# Shaping a nanobody against an Smr/MutS family protein

The target is an Smr/MutS family protein from Beijerinckiaceae.

Target sequence: MIDLHGLRRQEAFIALRHFLSRAQRDGARLVLVVTGKGERGGAEDAESGVLRRNVPHWLRAAEYNAIVVGFEEATRSHGGAGALYVRLRRRDRAPRGMQSP

Starting nanobody, numbered sequentially along its chain: QVQLVESGGGLVQAGGTLKLSCAASGSTSSILRMAWYRQAPGKQRELVASIFDFGFKLYADSVKGRFTISKDNAENTLYLRMNSLKPEDTAVYYCKAGARRGIGADDYWGQGTQVTVSS

All structures and binding effects here are inferred by computation, not measured.

## Around target E11 and H5

Q: Binder F52 rests against target I2 and A15, and S50 has no steady partner. Binder K96 grazes target H5, which D107 hydrogen-bonds. What does S50G+F52Y+K96T+D107E do?

A: Predicted affinity is far lower, so the starting design remains the parent sequence. No reliable pose emerges, and no single substitution can be blamed.

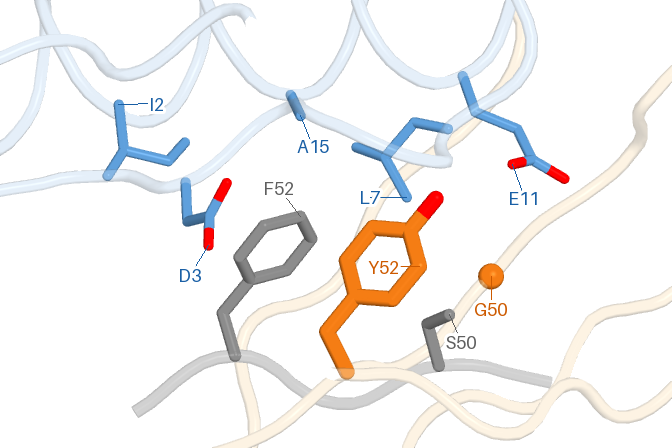
F52Y and S50G near target I2, E11 and A15, with old side chains gray, new ones orange and target residues blue. Here and below, any dashes link polar atoms that lie close in one sampled model; the text counts only contacts that most of the models share.

Q: Binder L58 only brushes target E11, as G98 does target D3. What about L58Y+G98P?

A: This variant is predicted to bind more tightly and becomes the parent sequence. Y58 lies against target E11, and P98 against target H5. The pose shifts: binder S50 hydrogen-bonds target E11, R101 reaches target V34, and I103 leaves target A74 and T75. Tyrosine's broader face or proline's stiffness may help.

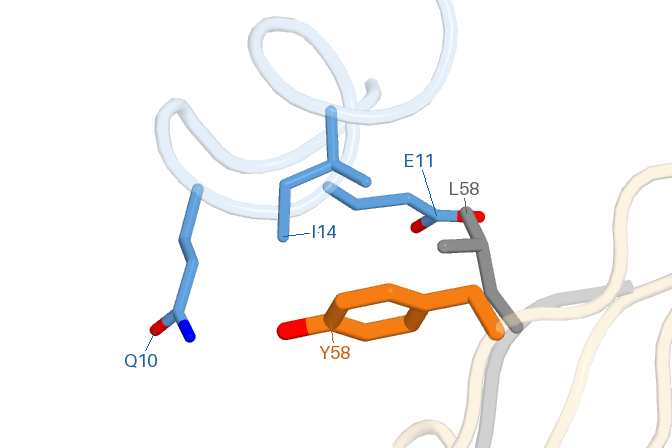
L58Y beside target Q10, E11 and I14.

## The target helix and neighboring strand

Q: Binder F54 nestles against target I2, H18 and F19, with a backbone hydrogen bond to target R22. How does F54V fare?

A: It is predicted to bind far more weakly and is dropped. Its placement is uncertain, but valine, though hydrophobic, is probably too short to span this patch.

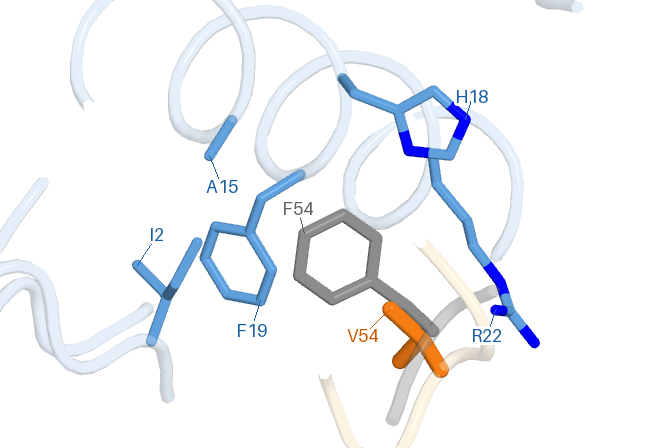
F54V among target I2, H18, F19 and R22.

Q: Binder Y58 touches target E11, while R101 touches target H5 and V34. What follows from Y58R+R101T?

A: Predicted affinity is much lower, with no dependable pose. Arginine might seem a natural partner for glutamate, but losing the ring, or the reach of binder R101, may outweigh any attraction.

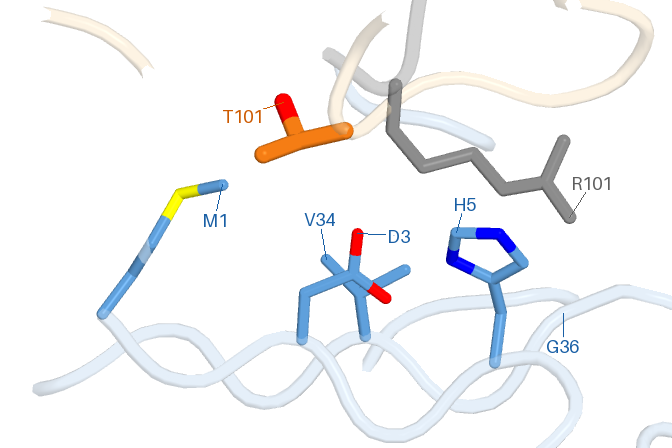
R101T overlaid on the earlier pose, near target H5 and V34.

Q: Binder L32 meets target M1, F56 covers target I14, A15 and H18, Y58 meets target E11, and K96 forms a salt bridge with target E44. What of L32N+F56Y+Y58H+K96W?

A: The variant is predicted to bind far more weakly, and its contacts are unresolved. Added polarity at packing positions and removal of the salt bridge are both plausible costs.

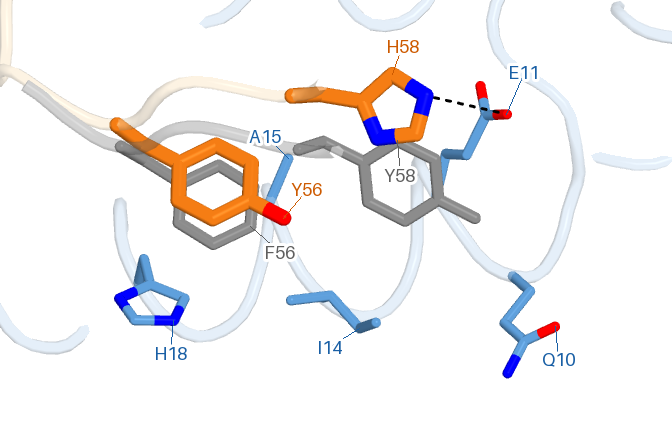
F56Y and Y58H along target E11, I14, A15 and H18.

Q: With binder Y58 still against target E11, what does Y58I alone do?

A: Predicted affinity is far lower, and tyrosine stays. No trustworthy pose results, but branched isoleucine may be unable to reproduce the ring's flat contact.

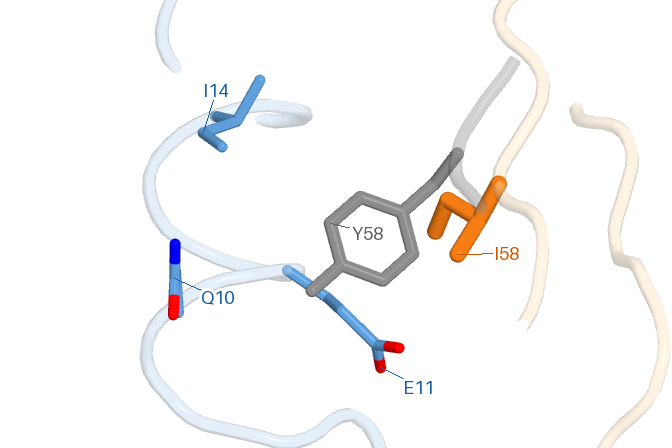
Y58I beside target Q10, E11 and I14.

## CDR3 and the CDR2 edge

Q: Binder G104 has no lasting contact with the target. What happens with G104R?

A: Predicted affinity is higher, and R104 joins the parent sequence. It also lacks a steady partner, and the salt bridge from binder K96 to target E44 disappears. The contacts do not explain the gain.

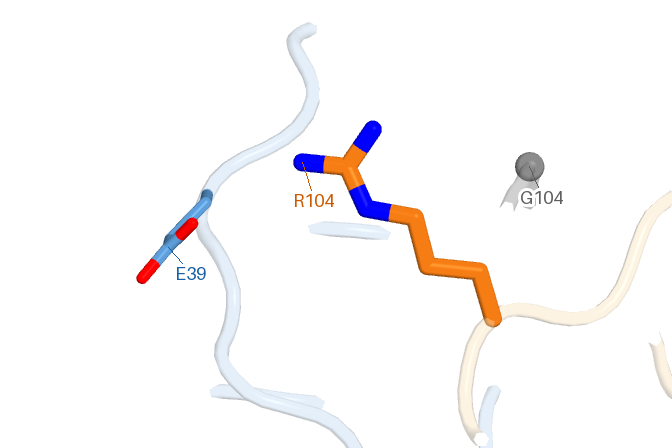
G104R near target E39, with the old binder overlaid on the new pose.

Q: Binder Y58 now touches target E11 and I14, and R100 touches target M1. Where does Y58W+R100W lead?

A: It leads to much lower predicted affinity, without a credible pose. Either tryptophan could be too bulky, or the arginine's charge could be missed.

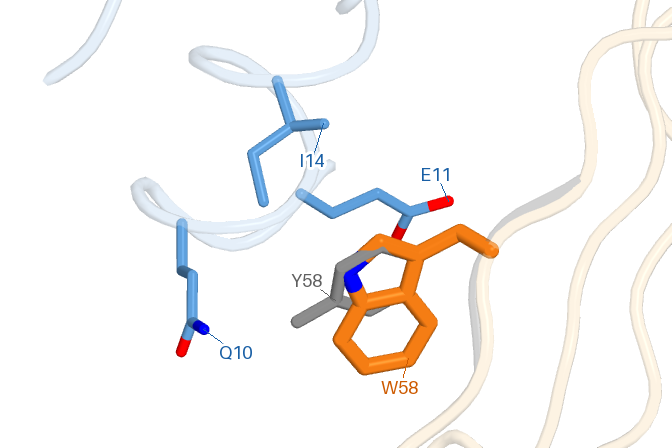
Y58W overlaid on the earlier pose, near target E11 and I14.

Q: Binder P98 contacts target H5, I103 contacts target H78, A105 skims target D3 and H5, and D107 sits near the like-charged target E44. What does P98G+I103T+A105P+D107E bring?

A: The variant is predicted to bind more tightly, and all four substitutions carry forward. G98 lets go of target H5 while P105 settles against it. T103 touches target H78 and G79, and E107 remains near target E44.

Elsewhere, binder R33 trades hydrogen bonds to the backbone of target D3 and H5 for a salt bridge with target E11. Binder F52 moves from target I2 to E11, and R100 reaches target D3. Better charge pairing may explain the gain, though no substitution can take sole credit.

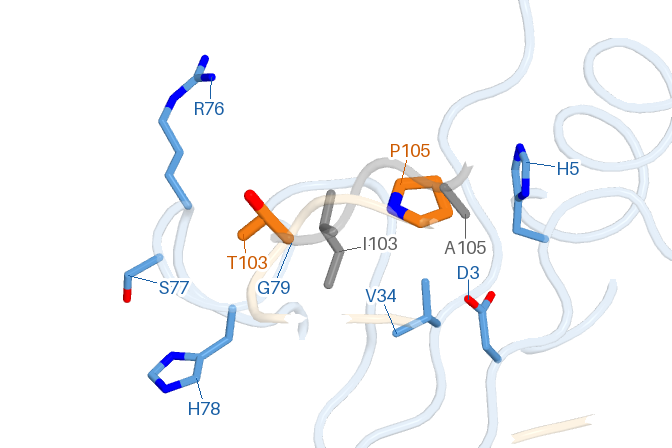
I103T and A105P near target H5, H78 and G79.

## The acidic sites at target E11 and D3

Q: Binder R33 touches target L7 and pairs with target E11, while F54 still contacts target I2, H18, F19 and R22. How does R33E+F54R compare?

A: It is predicted to bind far more weakly and cannot be placed reliably. Glutamate would probably repel target E11, and arginine brings charge to a largely hydrophobic patch.

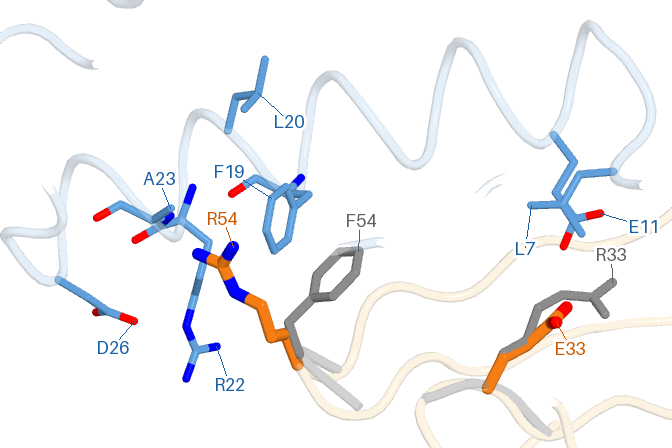
F54R and R33E overlaid on the earlier pose, near target L7, E11, F19 and R22.

Q: Binder R33 pairs with target E11, and Y58 lies along target Q10 and E11. What comes of R33N+Y58K?

A: Predicted affinity is far lower, and the geometry is uncertain. A lysine at position 58 apparently cannot make up for removing both the salt bridge and the ring.

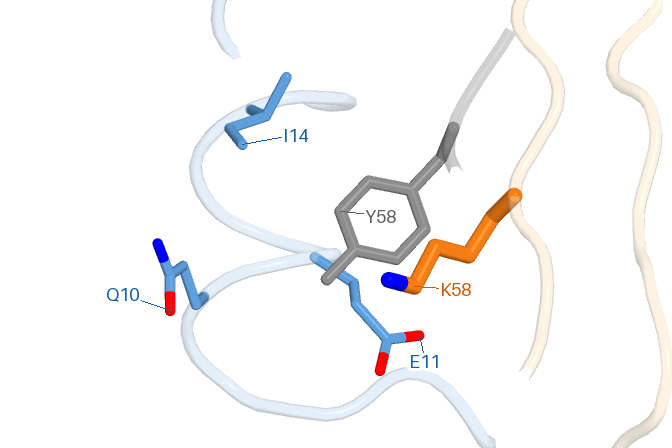
Y58K beside target Q10, E11 and I14.

Q: In this parent sequence, binder K96 again pairs with target E44. Binder R100 lies against target M1 and V34 and forms a salt bridge with target D3. What about K96E+R100F?

A: This variant is predicted to bind much more weakly, with no convincing pose. Neither new side chain can pair with an acid, which suggests that positive charge matters here.

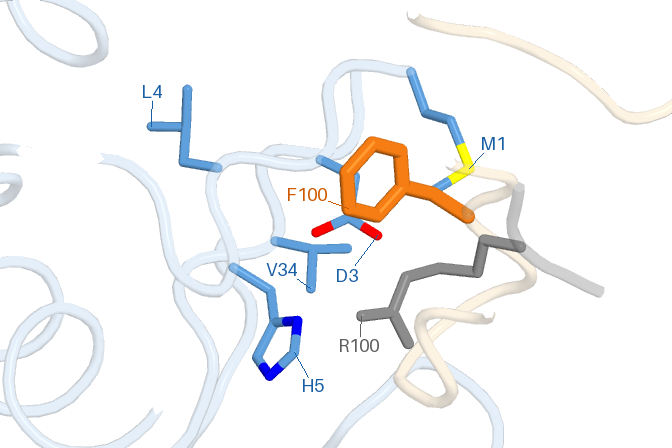
R100F overlaid on the earlier pose, near target M1, D3 and V34.

Q: Binder L32 and R100 both touch target M1, and R100 also reaches target D3 and V34. What does L32H+R100G do?

A: Predicted affinity is far lower. H32 touches target M1 and D3, but G100 only grazes target M1. In the shifted pose, binder R33 and F52 leave target E11 for the target's H5 backbone and I2, respectively. Binder Y58 loses target Q10, while T103 gains target L32. Removing arginine's reach and charge is a likely cause, though histidine may contribute.

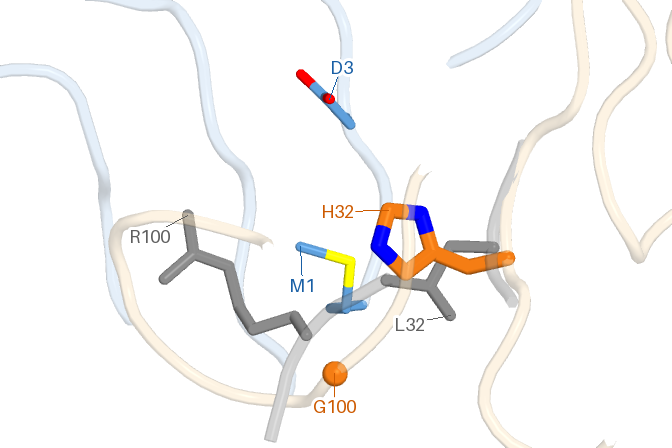
R100G and L32H near target M1 and D3, with the old binder overlaid on the new pose.

## CDR2 and its neighboring loops

Q: Binder D53 lies between two contacting phenylalanines but has no steady target partner. What is the effect of D53A?

A: Predicted affinity is essentially unchanged, and the parent sequence keeps D53. Alanine finds no partner either, so this side chain probably contributes little.

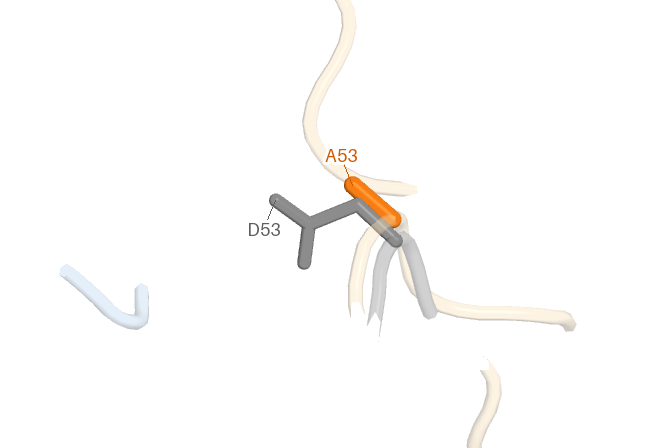
D53A, with no target residue close enough to draw.

Q: Binder R33 and S50 both bond to target E11, F56 covers target I14, A15 and H18, and R100 pairs with target D3. How does R33S+S50Q+F56L+R100K fare?

A: It is predicted to bind far more weakly, with no clear placement. Lysine preserves the charge at position 100, but the bonds to target E11 and the packing along the helix may both suffer.

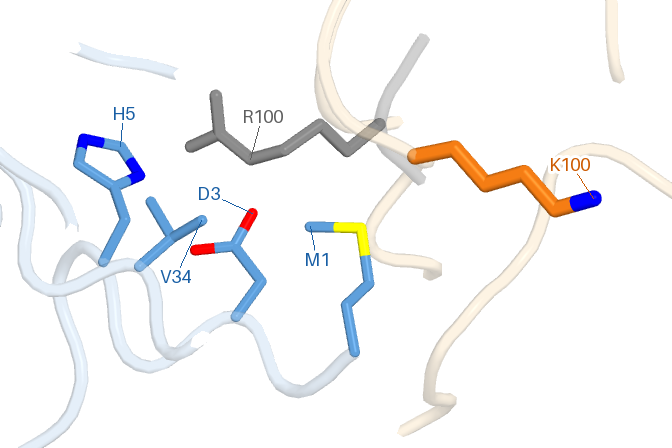
R100K overlaid on the earlier pose, near target M1, D3 and V34.

Q: Binder F54, F56 and Y58 line the target helix from Q10 to R22, and R100 contacts target M1, D3 and V34. What follows from F54S+F56L+Y58F+R100G?

A: Predicted affinity is much lower, and the parent sequence stands. No pose is reliable, but losing the ring at position 54 could suffice, as F54V suggests.

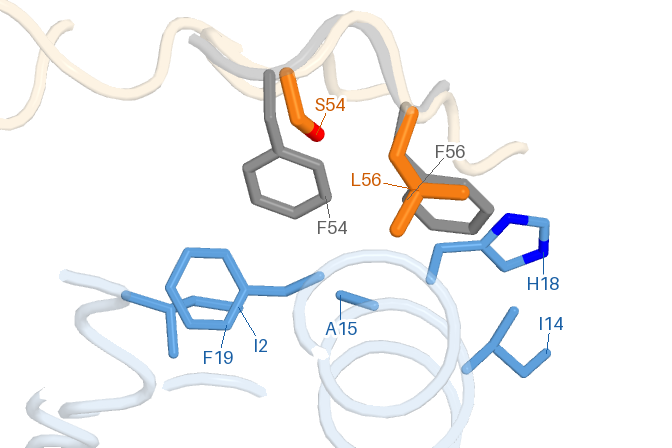
F54S and F56L overlaid on the earlier pose, near target I2, I14, H18 and F19.

## The whole interface

The best design carries L58Y+I103T+G104R+A105P+D107E, with position 98 back to glycine. It is predicted to bind far more tightly than the start, with moderate confidence in the modelled interface.

Final sequence: QVQLVESGGGLVQAGGTLKLSCAASGSTSSILRMAWYRQAPGKQRELVASIFDFGFKYYADSVKGRFTISKDNAENTLYLRMNSLKPEDTAVYYCKAGARRGTRPDEYWGQGTQVTVSS

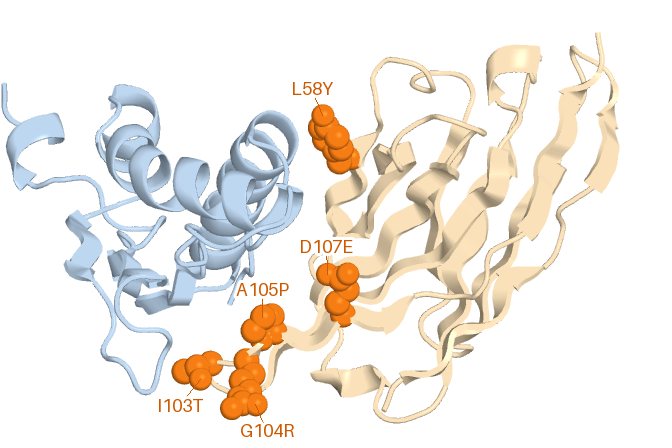
The final complex, with target pale blue, binder pale orange and side chains that differ from the start as orange spheres.

The predictions favor aromatic binder residues along the target helix: F52, F54, F56 and Y58. Single substitutions support F54 and Y58 most directly. They also favor positive charges facing the target's acids, with binder R33 at target E11, R100 at target D3 and, less certainly, K96 at target E44. Binder S50 adds a small hydrogen-bonding side chain, while L32, T103 and P105 provide compact packing against target loops. These preferences rest on contacts and combined substitutions, whereas binder R104 is favored on its own, for no evident reason.

The predictions argue against shrinking the aromatic side chains, removing or reversing the paired positive charges, and putting tryptophans at binder positions 58 and 100 together.